# Reshaping a nanobody on the helical face of TusE

The nanobody covers a mostly helical surface of the sulfurtransferase TusE from Desulfosarcina ovata, where positively charged arginines surround a greasy, partly aromatic patch and acidic residues line one side. TusE belongs to a sulfur relay that helps modify tRNA.

Target sequence: MVLSINSSGPKRIVKRIDGRDIVFDRDGYLLDPLMWSEAVALFLAREAGLETLSEAHWRVLRFVRSYYLEEGKEPINHRIKLGTGMSIQEIQALFPDGMARGVKRLAGLPKPKGCGG

Starting nanobody: QVQLQESGGGLVMTGGSLRLSCAVSGRRSFLVTMAWFRQAPGKEREFVSGMNLIEDTTYSADSVKDRFTISRDKTKNTVYLQMNSLKPEDTAVYYCAASESDIPPGRFKPEDADYWGQGTQVTVSS

The two are predicted to dock like this:
């Protein structure tokens, strides 16, 4: 369900999640990182083929999200290892789209610097 | 550098209550786990209660689990230990500890702490 009226502007995807209109860019990144919620994470996970998120998935997403909110930047892999108690290989097994699209995007982090949007 | 400062210790009668505070300052590190330990005279430092700051999950040692509660105030960067129904055997110096790693609260040992406070004395009299 994409609401795209007057589609000459920037391409956006709007989804109603938990009673709110949530806006994503065309690559599936949350446009306003502060609009993230666990419901948004579940929506993105399902689009990536993860029908549910286990406790291990949530441990990773919550650490990455909390780090971003407090530090203003994404955690490097070493910090994720320390903060979750999991190896990168264990995390990659949980998230088939990898660390960027599978973890950081689902945690509502902005698109990496240097991208065209 | 992260600094931990305990307060709230003192003398209290058996059956009384105290609330200890651990104020966290210095924003050089991202902390994941915090815990309270205590050390009675002639004893080794022992785990009392711990908390994962990301998940807000808590665990207390069996000897205190029905009387002590760990909590935090995110706006003040402070962790608390509410101690109720105090007994003489709770007499000890209480220490706040913190780690940048996720350490399951029930497995938090003194060597796992990255930072320690100076300690606050709690004395429970009859």
């Amino acid at each position: 369900m994409v609401l795209s009226i007057n589609s000459s502007g920037p391409k956006r995807i709007v989804k109603r999640i938990d009673g709110r209109d949530i806006v994503f860019d065309r690559d599936g990144y949350l446009l306003d990182p502060l609009m993230w919620s666990e419901a948004v994470a579940l929506f993105l996970a399902r689009e990536a083929g993860l029908e549910t998120l286990s406790e291990a998935h949530w441990r990773v997403l919550r650490f990455v999200r909390s780090y971003y909110l407090e530090e203003g930047k994404e955690p490097i892999n070493h910090r994720i290892k320390l903060g979750t108690g999991m190896s990168i290989q264990e995390i990659q097994a949980l998230f088939p789209d990898g660390m960027a699209r599978g973890v950081k995007r689902l945690a509502g982090l902005p698109k990496p610097k240097g991208c065209g949007g | 550098q992260v600094q931990l400062q305990e307060s709230g210790g003192g003398l209290v009668m058996t059956g009384g209550s105290l609330r200890l505070s651990c104020a966290v300052s210095g924003r050089r590190s991202f902390l994941v786990t915090m815990a309270w330990f205590r050390q009675a005279p002639g004893k080794e430092r022992e785990f009392v209660s711990g908390m994962n700051l990301i998940e807000d999950t808590t665990y207390s040692a069996d000897s205190v689990k029905d009387r002590f509660t760990i909590s935090r105030d995110k706006t003040k960067n402070t962790v608390y230990l509410q101690m109720n129904s105090l007994k003489p055997e709770d007499t000890a110096v209480y220490y706040c500890a913190a780690s940048e790693s996720d350490i399951p609260p029930g497995r938090f040992k003194p060597e796992d702490a990255d930072y320690w406070g100076q300690g606050t004395q709690v004395t429970v009299s009859s």

Residues are numbered sequentially along each chain, so antibody numbering schemes do not apply. In the starting model, three binder loops share the work. In CDR1, Phe30 sits against the target's Phe63, Ser66, Tyr67 and Glu70, its backbone hydrogen-bonds to Arg79, and Val32 also touches Phe63. In CDR2, Ile54 covers Arg62, Phe63 and Ser66, while Glu55 forms a salt bridge with Arg62. In CDR3, Asp102 pairs with Arg59, contacts Thr84 and shares a backbone-to-backbone hydrogen bond with Leu82.

All structures and effects here are computed by a prediction model; none has been tested in the laboratory. Each variant is compared with the baseline, the best design up to that point.

## p.Arg27Tyr

This CDR1 mutation is predicted to destabilize the complex. In the baseline, Arg27 makes only slight contact with the target's Glu71. The model does not place Tyr27 reliably, so its new contacts cannot be read. Losing a positive charge near an acidic residue may contribute. The starting design remains the baseline.

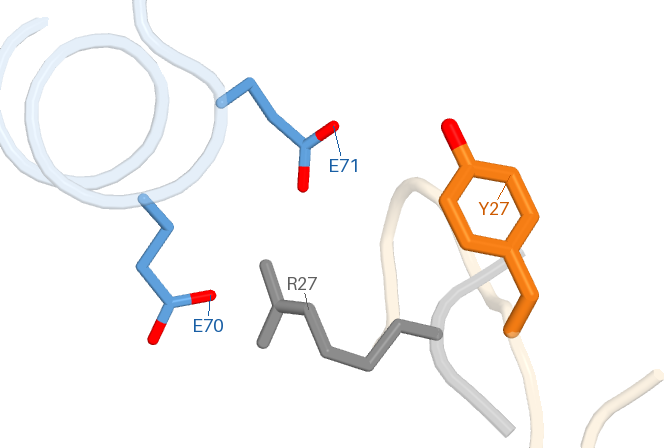
Close-up of p.Arg27Tyr laid onto the baseline pose, with the old side chain in gray, the new one in orange and the target's Glu70 and Glu71 in blue. These views use one predicted model apiece and draw its polar contacts as dashes; the discussion ignores those that don't recur across predictions.

## p.Arg27Gly/p.Glu55Asp

Predicted binding is reduced for this pair of mutations in CDR1 and CDR2. Gly27 removes the side chain near Glu71, and Asp55 replaces the glutamate that pairs with the target's Arg62. Neither new residue has a dependable modelled position. Aspartate keeps the charge but is shorter, which may weaken its reach; the pair does not show which mutation matters more. The baseline stands.

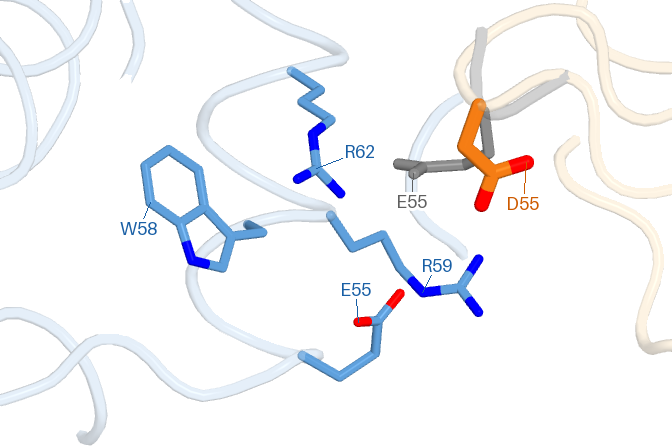
Close-up of p.Glu55Asp laid onto the baseline pose, with the target's Glu55, Trp58, Arg59 and Arg62.

## p.Asp102Thr

Computed binding goes up with this CDR3 mutation. Asp102 loses its salt bridge with the target's Arg59, but Thr102 keeps the backbone bond to Leu82 and touches Gly83 as well as Thr84. Elsewhere, the binder's Arg28 gains a salt bridge with Glu70. That new charge pairing may offset the lost one. Thr102 is carried forward in the new baseline.

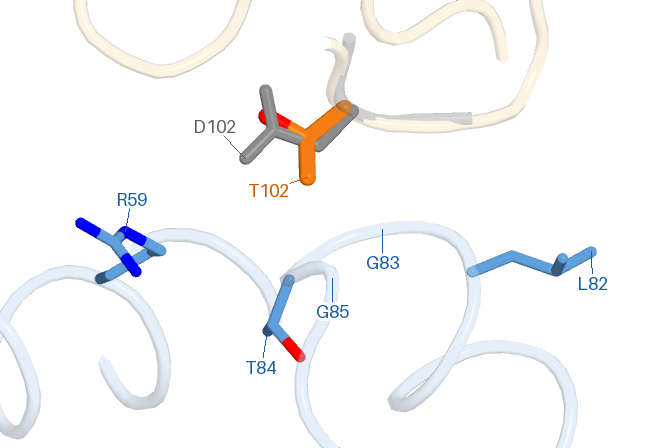
Close-up of p.Asp102Thr, with the target's Arg59, Leu82, Gly83, Thr84 and Gly85.

## p.Val32Ile/p.Ser101Asp

The double variant shows a large predicted loss. Val32, in CDR1, lies against the target's Phe63, and Ser101, in CDR3, lightly touches Leu82. Neither replacement has a trustworthy placement. Isoleucine is bulkier than valine and aspartate brings a charge near a greasy leucine, so either could disturb the fit. The baseline keeps Val32 and Ser101.

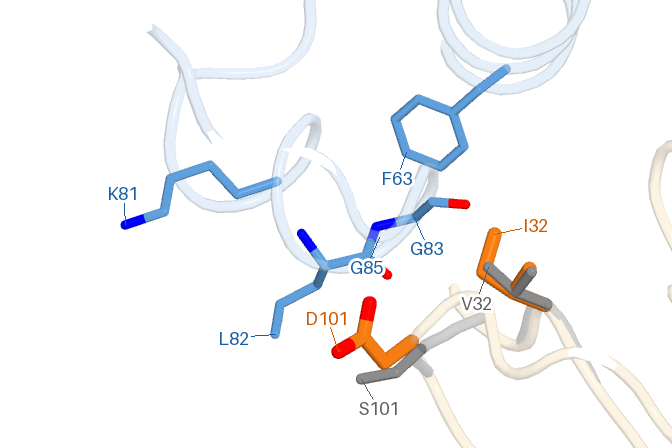
Close-up of p.Val32Ile/p.Ser101Asp laid onto the baseline pose, with the target's Phe63, Lys81, Leu82, Gly83 and Gly85.

## p.Val32Leu/p.Ser101Gly

Predicted affinity is much lower here too. Leu32 is again larger than the valine facing Phe63, while Gly101 removes the small side chain beside Leu82. The model gives no reliable contacts for either. Extra bulk at position 32 is a possible cause, but the change at 101 leaves this unproven. The baseline does not change.

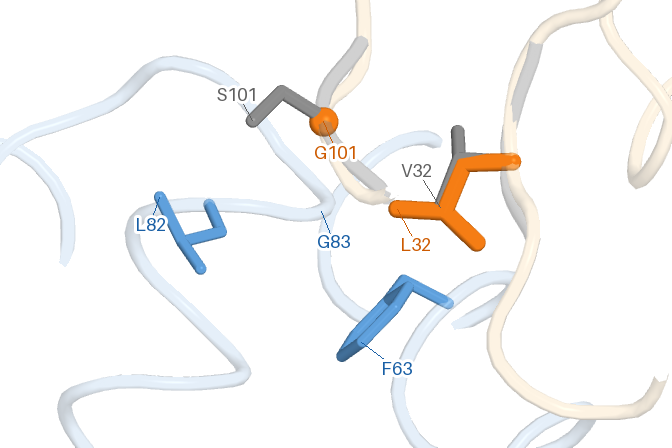
Close-up of p.Val32Leu/p.Ser101Gly laid onto the baseline pose, with the target's Phe63, Leu82 and Gly83.

## p.Phe30Leu/p.Ser101Phe

This variant is predicted to destabilize the complex strongly. Phe30 is the broad CDR1 contact, spanning Phe63, Ser66, Tyr67 and Glu70, with its backbone bonded to Arg79. Leu30 stays hydrophobic but lacks the aromatic ring, which may reduce coverage. Phe101 adds considerable bulk near Leu82. Neither position is modelled with confidence, and their effects cannot be separated. The earlier baseline is retained.

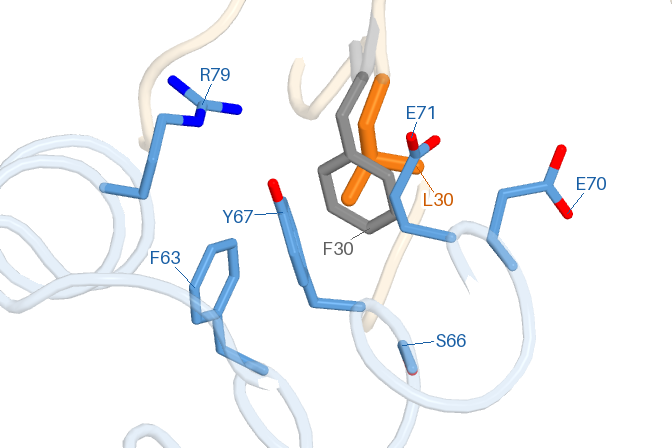
Close-up of p.Phe30Leu laid onto the baseline pose, with the target's Phe63, Ser66, Tyr67, Glu70, Glu71 and Arg79.

## p.Ile54Val/p.Thr102Tyr

A large predicted gain follows from these mutations in CDR2 and CDR3. Val54 keeps the contacts isoleucine had with Arg62, Phe63 and Ser66. Tyr102 does more than threonine: it spreads over Arg59, Gly83, Thr84 and Gly85, hydrogen-bonds to Arg59, and keeps the backbone link to Leu82. The larger aromatic surface is a likely contributor, although the mutations were made together. The Arg28 contacts with Glu70 disappear. Val54 and Tyr102 enter the new baseline.

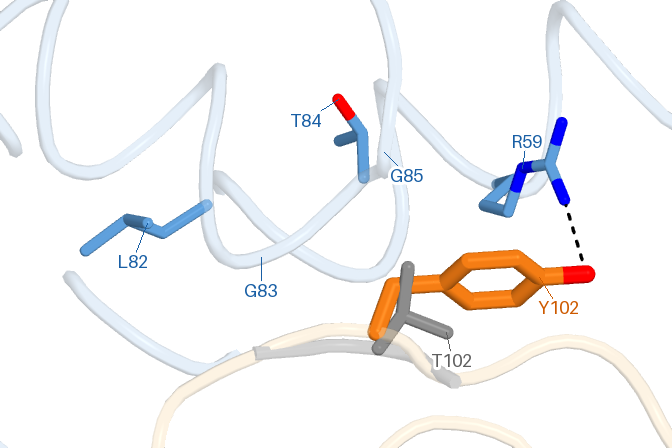
Close-up of p.Thr102Tyr, with the target's Arg59, Leu82, Gly83, Thr84 and Gly85.

## p.Phe30Val

Predicted binding is reduced by this single CDR1 mutation. Val30 still touches Phe63, Tyr67 and Glu70, and its backbone bonds to Arg79, but contact with Ser66 is lost both here and at Val54. The smaller, non-aromatic side chain probably covers the patch less well. Phe30 stays in the baseline.

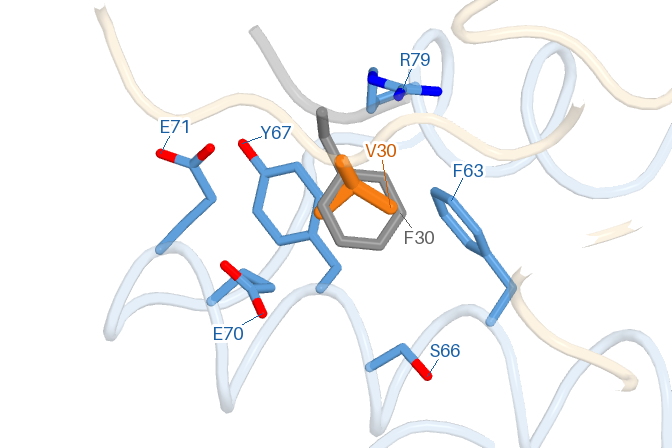
Close-up of p.Phe30Val, with the target's Phe63, Ser66, Tyr67, Glu70, Glu71 and Arg79.

## p.Phe30Val/p.Val54Tyr

Computed binding goes down sharply. Val30 now touches only Arg79, and Tyr54 keeps Phe63 and Ser66 but loses Arg62. New contacts, a salt bridge from the binder's Arg27 to Glu71 and packing of Val32 on Gly83, do not compensate in the prediction. Since p.Phe30Val alone costs less, the bulkier Tyr54 appears to add to the loss in this setting. The baseline is kept.

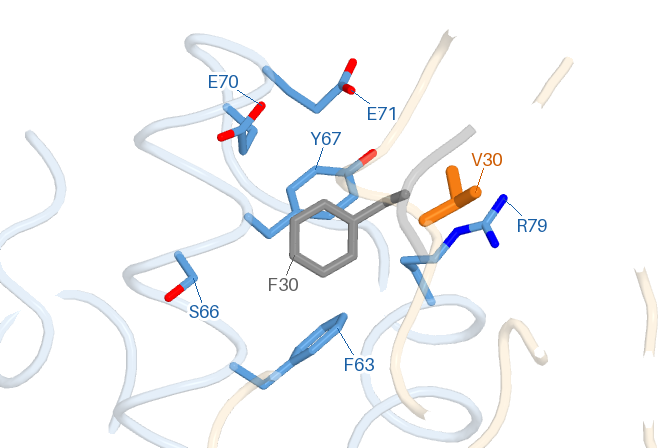
Close-up of p.Phe30Val in the variant that also carries p.Val54Tyr, with the target's Phe63, Ser66, Tyr67, Glu70, Glu71 and Arg79.

## p.Glu55Asp

Predicted binding is essentially unchanged. In this baseline Glu55 only grazes the target's Arg59 and Arg62, and the shorter Asp55 has no lasting contact with the target. With so little contact to lose, a neutral result is plausible. Glu55 remains in the baseline.

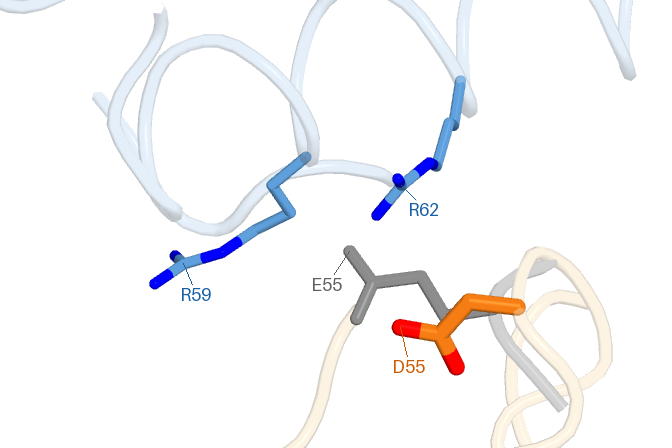
Close-up of p.Glu55Asp, with the target's Arg59 and Arg62.

## p.Tyr102Phe

This mutation leaves predicted affinity about level. Phe102 gives up the hydrogen bond to Arg59 and the contact with Gly83, yet still covers Arg59, Thr84 and Gly85 and keeps the backbone bond to Leu82. Glu55 also gains a salt bridge with Arg59. The aromatic ring therefore seems to matter more than tyrosine's hydroxyl. Tyr102 stays in the baseline.

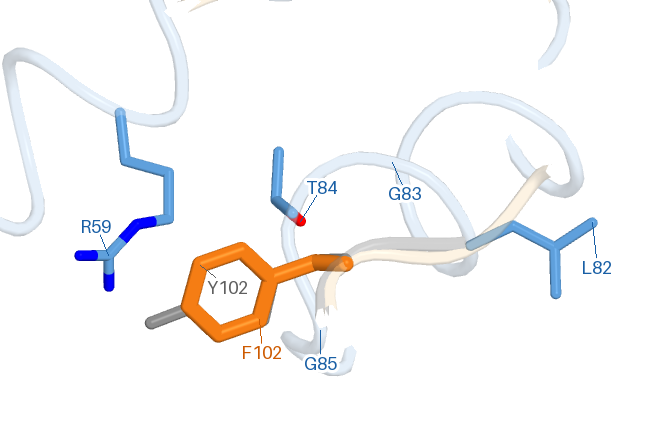
Close-up of p.Tyr102Phe, with the target's Arg59, Leu82, Gly83, Thr84 and Gly85.

## p.Glu100Trp/p.Ser101Tyr

The complex is predicted to be strongly destabilized. Glu100 forms a salt bridge with the target's Arg79 in the baseline, and Ser101 lies lightly against Leu82. Two large aromatic residues replace them, and the model cannot settle either one. Crowding in CDR3 is a reasonable suspicion, but the separate contributions are unknown. The baseline is untouched.

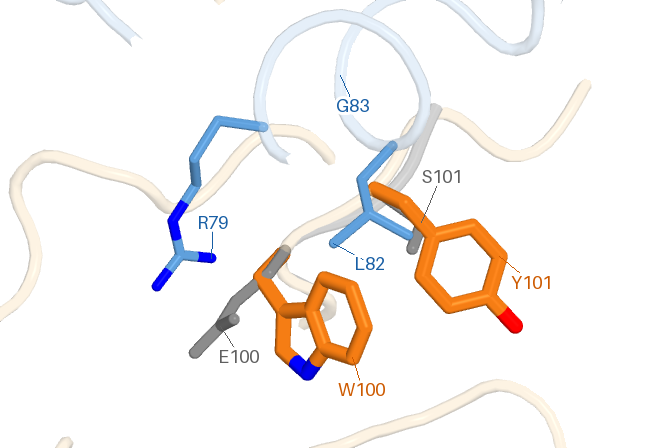
Close-up of p.Glu100Trp/p.Ser101Tyr laid onto the baseline pose, with the target's Arg79, Leu82 and Gly83.

## p.Glu55Arg/p.Tyr102Ser

There is a large predicted loss. Arg55 puts a positive charge near the target's Arg59 and Arg62, where repulsion is likely, and Ser102 gives up the aromatic surface on Arg59, Thr84 and Gly85. Neither residue is placed with confidence, and the two effects remain tangled. Glu55 and Tyr102 stay.

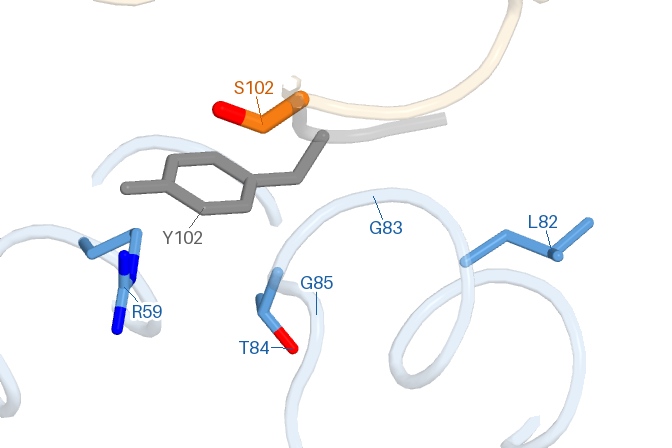
Close-up of p.Tyr102Ser laid onto the baseline pose, with the target's Arg59, Leu82, Gly83, Thr84 and Gly85.

## p.Val54Pro/p.Tyr102Trp

The pair is predicted to stabilize the complex. Pro54 keeps Phe63 and Ser66 but drops Arg62. Trp102 covers Arg59, Thr84 and Gly85 and retains the backbone bond to Leu82. Nearby, Glu55 now rests on Arg59 and Arg62, and Val32 reaches Gly83. Tryptophan's larger aromatic surface may help, though neither mutation can claim the gain alone. Both join the baseline.

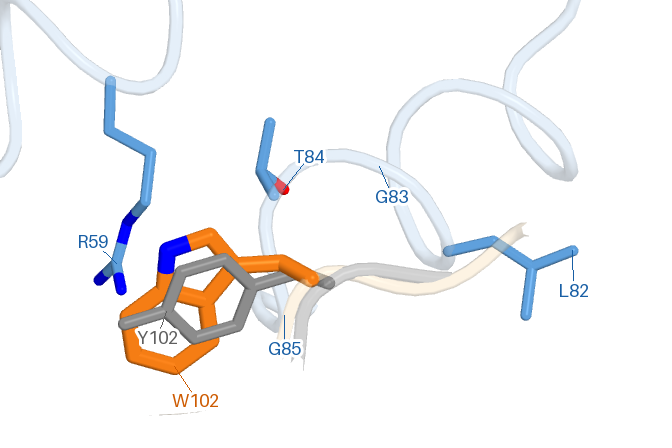
Close-up of p.Tyr102Trp, with the target's Arg59, Leu82, Gly83, Thr84 and Gly85.

## p.Trp102Ile

Predicted affinity is far lower after this single mutation. Ile102 is hydrophobic but has no aromatic ring to cover Arg59, Thr84 and Gly85, and the model finds no reliable position for it. Greasiness alone does not appear to be enough here. Trp102 remains.

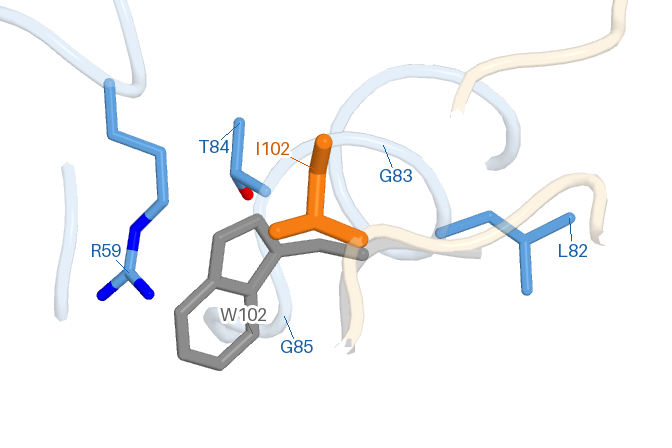
Close-up of p.Trp102Ile laid onto the baseline pose, with the target's Arg59, Leu82, Gly83, Thr84 and Gly85.

## p.Pro54Met

This CDR2 mutation brings a predicted loss. Met54 touches the same two target residues as Pro54, Phe63 and Ser66, so the contacts do not explain the result. Methionine's more flexible side chain may pay a higher price for being held in place. The baseline keeps Pro54.

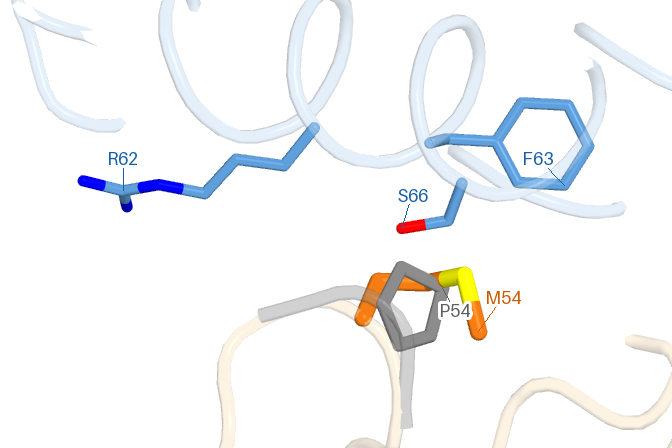
Close-up of p.Pro54Met, with the target's Arg62, Phe63 and Ser66.

## p.Phe30Pro/p.Ser101Asp

Computed binding falls steeply. Phe30 now reaches Glu71 as well as Phe63, Ser66, Tyr67 and Glu70, and its backbone bonds to Arg79. Pro30 removes the aromatic ring, while Asp101 places a charge near Leu82. Neither is modelled reliably, so the loss cannot be divided between them. The baseline holds.

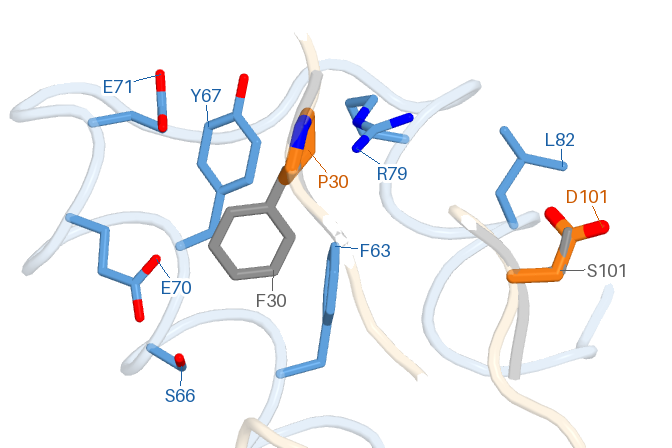
Close-up of p.Phe30Pro/p.Ser101Asp laid onto the baseline pose, with the target's Phe63, Ser66, Tyr67, Glu70, Glu71, Arg79 and Leu82.

## p.Ser29Ala/p.Glu100Leu

Predicted binding is practically the same. Ala29 loses a faint contact with Arg79. Leu100 cannot form glutamate's salt bridge with that arginine, but its backbone hydrogen-bonds to it instead, which may balance the loss. The baseline keeps Ser29 and Glu100.

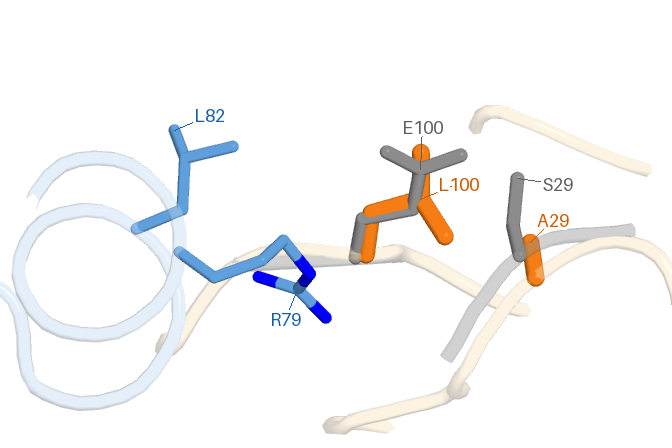
Close-up of p.Ser29Ala/p.Glu100Leu, with the target's Arg79 and Leu82.

## The final design

The best design is the p.Val54Pro/p.Tyr102Trp variant. It differs from the starting nanobody by p.Ile54Pro/p.Asp102Trp, and its predicted binding is far better.

Final nanobody: QVQLQESGGGLVMTGGSLRLSCAVSGRRSFLVTMAWFRQAPGKEREFVSGMNLPEDTTYSADSVKDRFTISRDKTKNTVYLQMNSLKPEDTAVYYCAASESWIPPGRFKPEDADYWGQGTQVTVSS

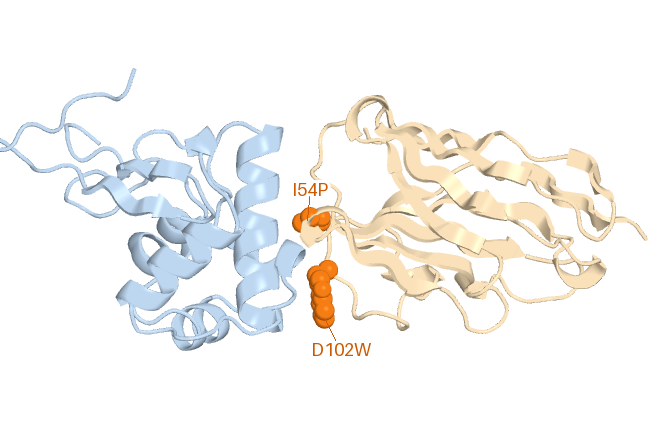
The whole final complex, with the target in pale blue, the binder in pale orange and the side chains that differ from the start as orange spheres.

## What this surface wants from a binder

The predictions favor a large aromatic side chain at position 102, lying over the target's Arg59, Thr84 and Gly85. Tyrosine and phenylalanine score alike, and tryptophan appears in the best design. Isoleucine is a poor substitute, and serine also fares badly, though only alongside another mutation.

Position 30 favors phenylalanine against Phe63, Ser66, Tyr67 and the neighboring acidic residues. Valine alone is worse; leucine and proline appear only in losing pairs. At position 54, compact proline suits Phe63 and Ser66 better than methionine does, but its advantage over valine is not isolated.

Around the arginines, an acidic residue at 55 is a sensible choice: aspartate is tolerated in one background, while arginine belongs to a strongly unfavorable pair. Glu100 can pair with Arg79, yet that salt bridge seems dispensable. Keeping Val32 and Ser101 is the cautious option, because every variant that changes them loses heavily, always with a second mutation present. Arg27 is also best left alone, since tyrosine there is predicted to weaken binding.